Mutating a minibinder against a Bacillota dephospho-CoA kinase/protein folding accessory domain-containing protein

The target was a dephospho-CoA kinase/protein folding accessory domain-containing protein from Bacillota.

Target sequence: MTTIFVRINHIGSTSVEGLIAKPTIDILLELPKDYAVNDIAQLLQNDEWILMQKDDKQRTLDLGKGYTPNGFAEKVYHLHVKPLGDWNELYFRDYLRQYPNVARQYEALKLGLKEYFEHNRDAYTYAKSDFVMEQSQKAKLEFAGRYLPPEH

Starting minibinder sequence: SFDFSPEGVKKMLKLVKELKEIRADEDTSDRDKFLVTVILGMLKIYRRKQKLLKKLFKKNGGKKKKINFEISDDYLNEQIEKIIEKWRNR

Co-folded model of the target and the binder:
């Protein structure tokens, strides 16, 4: 019997306790590398997810949920669908959880950048992405292999 | 990890029921309600994956496969276990 591996994780700032965050629950859903991207996107949209972005090159989907006829839900979900991989988001989450000083640096960076670049979202996103990439690389070195997908 | 068998689904539905009771209880802290909300969101996506699996199986020549669905968050899993234990012992 062949087993298909699927992985789901809480990621992003709300996955690190005590870190200042928007009330957005980021979920990473990893599917087999050959998953049918368009079929999955349609299936999720039929289940009340709003497709926000589809990247055909990377074979990823980004969807939102939490808008209701009664206004906004208390939490907004962002679902990130990706092929099974060794994704930085998981290592970054674990690194911030393990090193509260790094989590505080990230928080201070976000607050300082938000105040400085309030009307320039591209510059804010770029500077934040540099920090995330640097710490994710450190995390991958320290936690090497932790999120490698299992073999067939 | 969660298994797709009827036994695994029964276990998951019992877990969902208990987590909903915990979230509804006025004595449950906001922190615990939040973590329960996160795991319930993940389990809802898990429950929907029947159609997902059907699409995957069609791609692989229509053969049915066992699906290993894993919540790979040891921290969240540990915290949820602690929340459930606290609830049961209240």

All structures and effects on binding described here were predicted by computer, and none was measured in a laboratory.

The first variant, Asp73→His, ranked far worse than the starting design, which remained the baseline. In a binder loop, Asp73 had formed salt bridges with target Arg93 and Arg97 and a backbone hydrogen bond to target Asn9. With histidine, the binder could not be placed reliably. A mostly neutral ring cannot replace a negative charge beside arginines, which probably explains the loss.

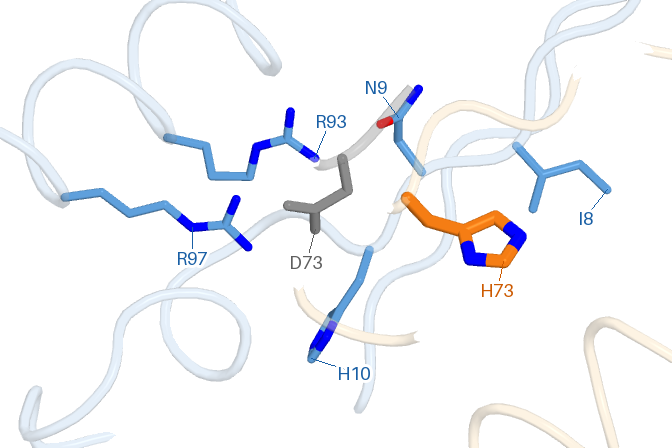
Asp73→His near target Asn9, Arg93 and Arg97, with the old side chain gray, the new one orange and target residues blue. Each close-up shows one of several predicted models, with close polar atoms joined by dashes; the discussion ignores those that don't recur across predictions.

Leu52→Pro was predicted to bind much more weakly. Leu52, in the binder's second helix, had only grazed target Ile40 and Leu43, yet the variant had no dependable binding pose. Proline lacks the backbone NH that a helix needs for hydrogen bonding, so the damage was probably to the helix itself.

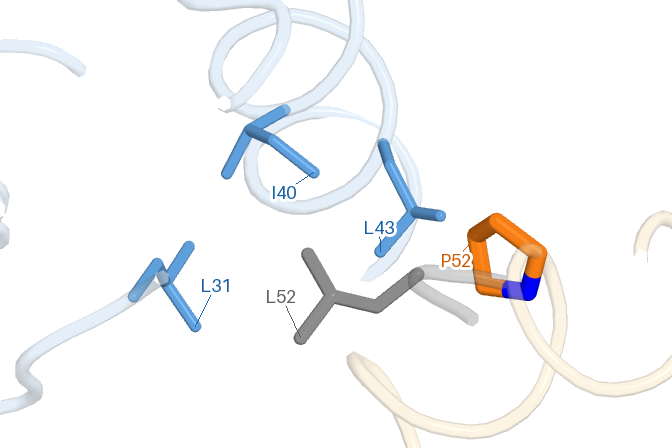
Leu52→Pro laid onto the earlier pose, beside target Leu31, Ile40 and Leu43.

With Val38→His, the ranking fell sharply. Valine had packed from the second helix against target His10 and Ile25, whereas the histidine variant yielded no trustworthy complex. A larger, polar ring probably fitted badly in a space suited to a compact hydrophobic group.

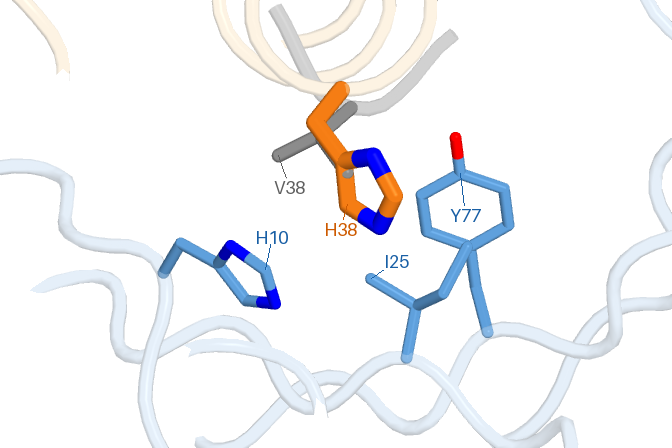
Val38→His with target His10, Ile25 and Tyr77.

Arg31→Tyr also ranked far worse. Arg31, earlier in the same helix, had made a salt bridge with target Glu17, and the variant's position on the target was uncertain. Tyrosine has no positive charge to offer, suggesting that this pairing helped anchor the helix.

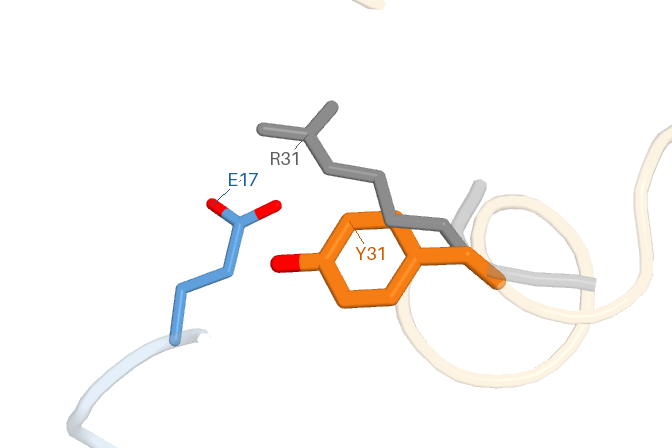
Arg31→Tyr laid onto the earlier pose, beside target Glu17.

The variant Lys44→Ile/Leu52→Ala/Ile67→Leu was expected to bind far more weakly. Ile44 removed a positive charge near target Lys65 but found no lasting contact. Ala52 packed against target Leu43, and Leu67, in the binder's strand, against target Ile4. Elsewhere, binder Ile45 lost contact with target Ile27, and binder Ser72 lost its backbone hydrogen bond to target Ile8. These losses may have outweighed the gains, but no single mutation could be blamed.

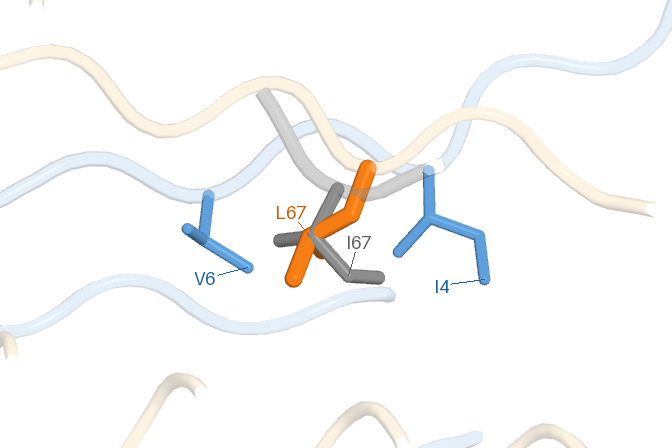
Ile67→Leu with target Ile4 and Val6.

Gly41→Met/Asn68→Lys/Glu70→Leu ranked better and became the baseline. Gly41, in the second helix, had scarcely reached target Tyr77, while methionine packed against target Ile27, Trp49 and Tyr77. In the strand, Lys68 kept the backbone pairing with target Ile4 and Val6 and added contact with target Thr3. Leu70 still lay against target Phe5 and now also reached target Arg7 and Pro150. Binder residues 37, 70, 72 and 73 each gave up a backbone hydrogen bond, so the added packing plausibly paid for those losses, though the credit belonged to the three mutations together.

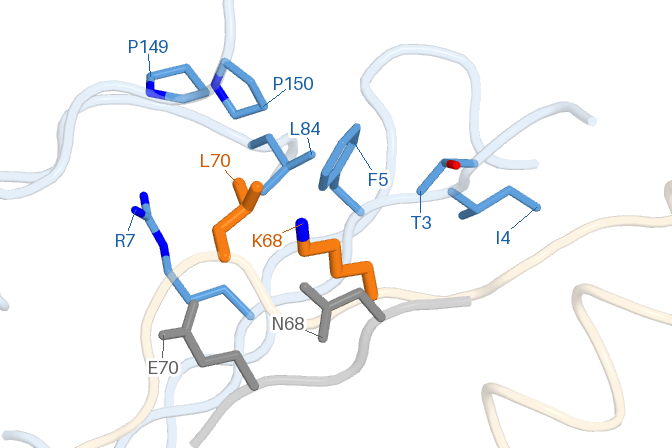
Glu70→Leu and Asn68→Lys, with the old binder laid onto the new pose, near target Thr3, Phe5, Arg7 and Pro150.

Predicted binding weakened with Phe34→Gly/Leu53→Phe, and the pair was dropped. Both sites lay in the second helix. Phe34 had covered target His10 and Ile25, and glycine made no stable contact there. Phe53 packed against target Val6, which leucine had only brushed. That gain apparently could not make up for removing an aromatic ring and putting flexible glycine in a helix.

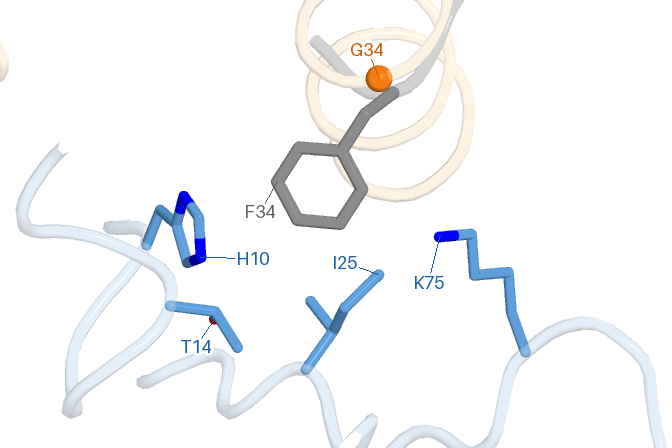
Phe34→Gly with target His10, Thr14, Ile25 and Lys75.

Lys64→Asn/Ile71→Thr left the ranking essentially unchanged and was not kept. Before and after, loop residue 64 only skimmed target Met1 and Thr2, and loop residue 71 only skimmed target Ile8. Such marginal contacts presumably left little to gain or lose.

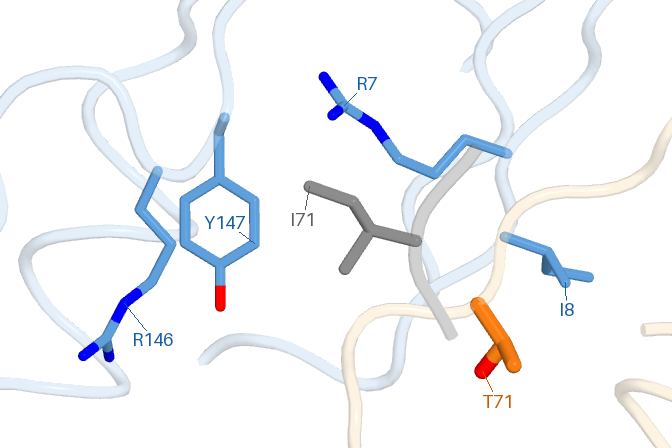
Ile71→Thr with target Arg7, Ile8, Arg146 and Tyr147.

The single mutation Tyr75→Trp was predicted to bind more tightly and was carried forward. In the third helix, tyrosine had hydrogen-bonded to target Glu17 and rested against target Arg97. Tryptophan gave up the hydrogen bond and packed against both. Binder Ile45 also reached target Leu29 and binder Ser72 gained a backbone hydrogen bond to target Tyr147, while binder Lys68 left target Thr3. Long charged side chains offer carbon surface too, and the broader ring probably made better use of it.

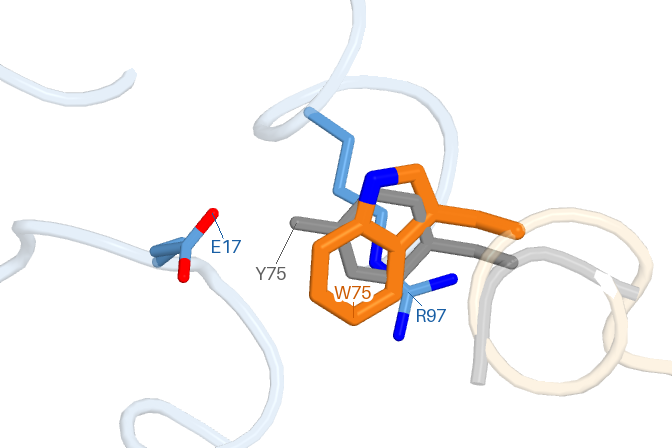
Tyr75→Trp with target Glu17 and Arg97.

Phe57→Tyr ranked far below the new baseline. Either ring packed from the second helix against target Ile4. Binder Ser72 lost its packing and hydrogen bond with target Tyr147, while binder Asp73 regained its bond to target Asn9. The added hydroxyl may have been poorly accommodated, but the contacts did not explain so large a drop.

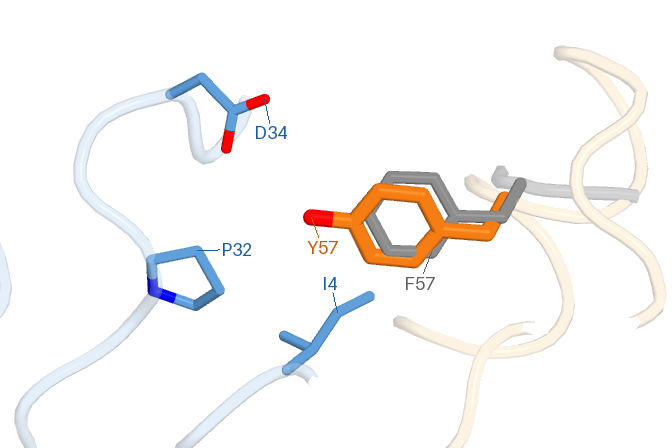
Phe57→Tyr with target Ile4, Pro32 and Asp34.

For Met42→Phe, the prediction was much weaker binding. Both side chains, in the middle of the second helix, contacted target Ile8, Asn9, His10 and Ile27, so the contacts alone gave no reason. Flexible methionine may have followed this surface in a way that a rigid ring could not. Touching the same residues does not guarantee an equally good fit.

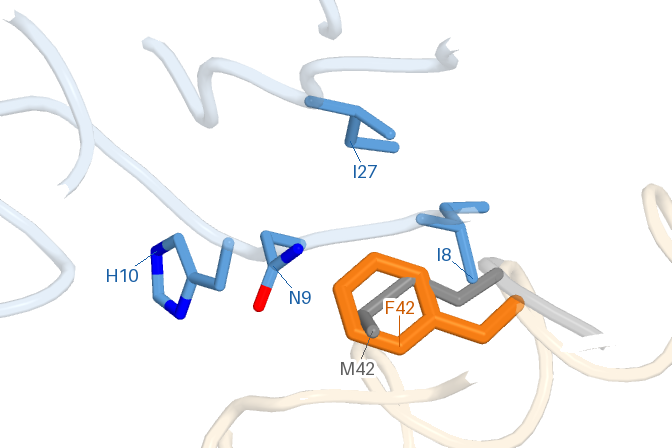
Met42→Phe with target Ile8, Asn9, His10 and Ile27.

Tyr46→Met/Lys64→Asn improved the ranking and was adopted as the baseline. Tyr46, in the second helix, had hardly met target Val6, whereas methionine packed against target Val6 and Ile8. Asn64 formed a backbone hydrogen bond with target Thr2, extending the strand pairing. Binder Lys68 recovered target Thr3, and binder Ile45 lost target Leu29. Asn64 had brought no gain alongside Thr71, which pointed toward Met46 and its hydrophobic fit, although neither mutation was tested alone.

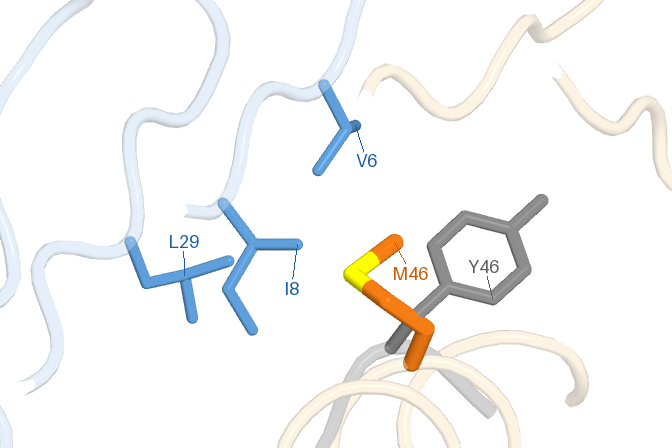
Tyr46→Met with target Val6, Ile8 and Leu29.

Leu52→Phe was predicted to bind about as tightly as the baseline, so leucine stayed. By now Leu52 packed against target Leu43, and phenylalanine added target Asp39 and Ile40. Binder Phe34 gained target Lys75, but binder Leu70 lost target Pro150. Position 52 seemed to have room for a ring without benefiting from it, consistent with proline having harmed the backbone.

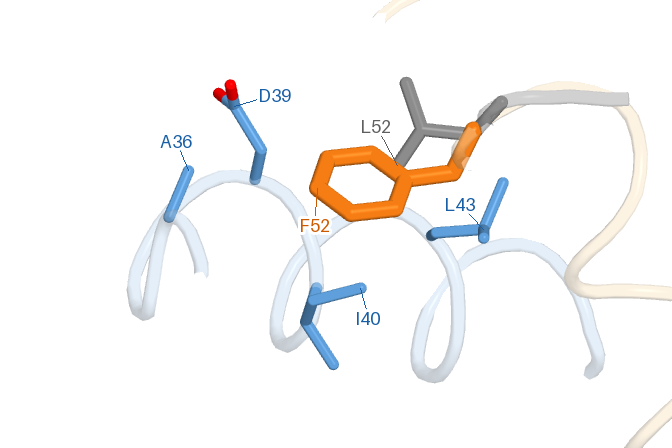
Leu52→Phe with target Ala36, Asp39, Ile40 and Leu43.

Met41→Gln/Lys44→Glu/Lys63→Arg ranked level with the baseline and was set aside. Glutamine, similar in length to methionine, preserved the packing on target Ile27 and Tyr77. Glu44 removed the like charge near target Lys65 without forming a salt bridge, and loop residue 63 stayed out of steady contact. Binder Lys49 gained a salt bridge with target Asp47 and binder Phe57 reached target Pro32, while binder Leu70 lost target Pro150. Reach may have mattered more than hydrophobicity at position 41, although opposing effects could have cancelled.

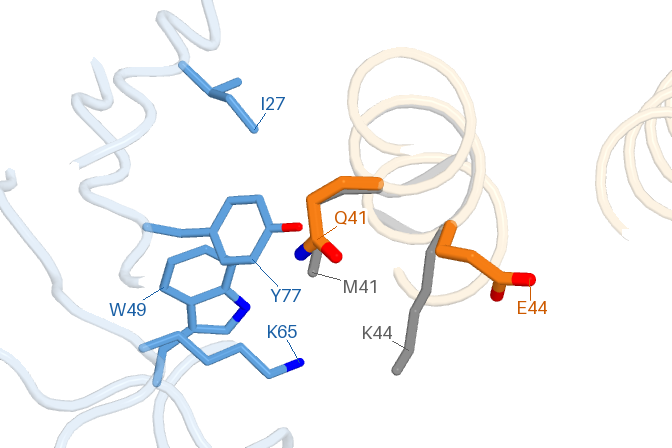
Met41→Gln and Lys44→Glu with target Ile27, Trp49, Lys65 and Tyr77.

Leu35→Met/Leu70→Phe/Ile71→Tyr ranked worse. Met35, in the second helix, lost leucine's faint contact with target Glu17. Phe70 kept the strand pairing and the packing on target Phe5 and Arg7 but missed target Pro150, and Tyr71 only grazed target Ile8. Binder Ser72 lost its packing on target Arg7 and its backbone hydrogen bonds to target Asn9 and Arg93. The two new rings may have displaced the loop where the strand ends.

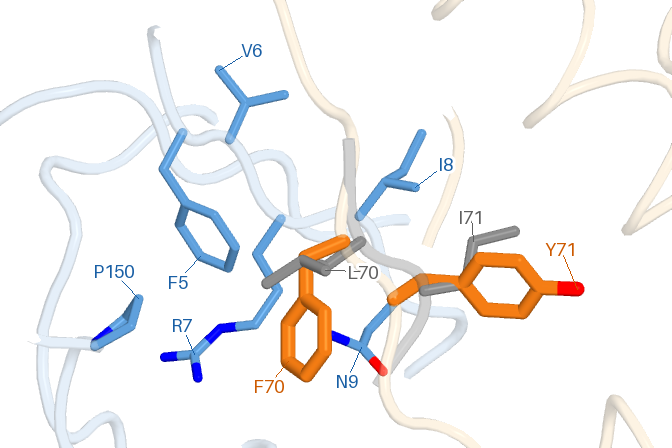
Leu70→Phe and Ile71→Tyr with target Phe5, Arg7, Ile8, Asn9 and Pro150.

Weaker binding was also predicted for Lys65→Leu/Leu70→Tyr/Asp73→Ala. In the strand, Leu65 added target Thr2 to its contact with target Ile4, while Tyr70 held target Phe5 but lost target Arg7 and Pro150. Ala73 gave up the salt bridges to target Arg93 and Arg97. Among other shifts, binder Lys49 moved from target Leu43 and Leu44 to target Leu31. The missing charge was a likely cause, in keeping with the histidine variant, but the ring at 70 may have contributed.

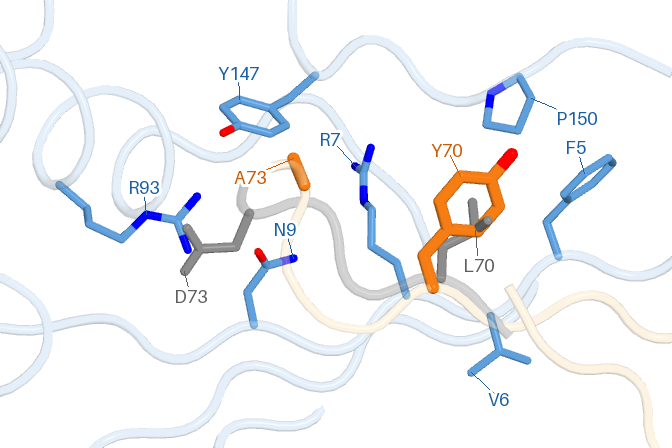
Leu70→Tyr and Asp73→Ala with target Phe5, Arg7, Arg93 and Pro150.

Arg31→Tyr/Phe57→Tyr ranked far worse and was discarded. In the baseline, Arg31 still paired with target Glu17, while Phe57 no longer had a consistent target contact. The variant could not be positioned with confidence. Each mutation had been very costly alone, and the gains made elsewhere did not rescue them in combination.

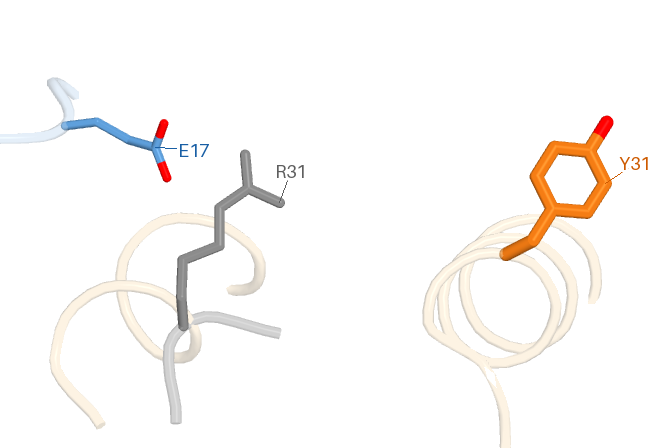
Arg31→Tyr laid onto the earlier pose, beside target Glu17.

The best design overall carried Gly41→Met/Tyr46→Met/Lys64→Asn/Asn68→Lys/Glu70→Leu/Tyr75→Trp. It ranked far better than the starting design, and its interface was predicted with confidence.

Final sequence: SFDFSPEGVKKMLKLVKELKEIRADEDTSDRDKFLVTVILMMLKIMRRKQKLLKKLFKKNGGKNKKIKFLISDDWLNEQIEKIIEKWRNR

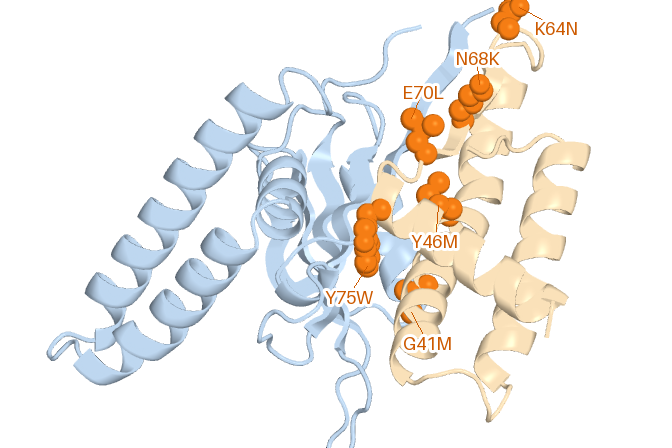
The final complex, with the target pale blue, the binder pale orange and side chains that differ from the start as orange spheres.

For this target, the predictions favored a binder that laid a helix across the target's sheet and paired a strand, through its backbone, with target Thr2, Ile4, Val6 and Ile8. Along the helix, they favored aromatic Phe34 and compact Val38 against target His10 and Ile25, a long side chain at 41 reaching target Ile27 and Tyr77, and methionines at 42 and 46 around target Ile8. Binder Ile45 and the salt bridge from binder Arg48 to target Asp47 persisted but were never mutated. Beyond the helix, the favored choices were leucine at 70 over target Phe5, Arg7 and Pro150, and tryptophan at 75 against target Glu17 and Arg97. Complementary charge appeared important at binder Arg31, facing target Glu17, and at binder Asp73, facing target Arg93 and Arg97.

The predictions disfavored removing either charge, putting proline in the helix, and placing histidine at 38, phenylalanine at 42 or tyrosine at 57. Glycine at 34 and aromatic rings at 70 also appeared only in variants that ranked worse, though always alongside other mutations.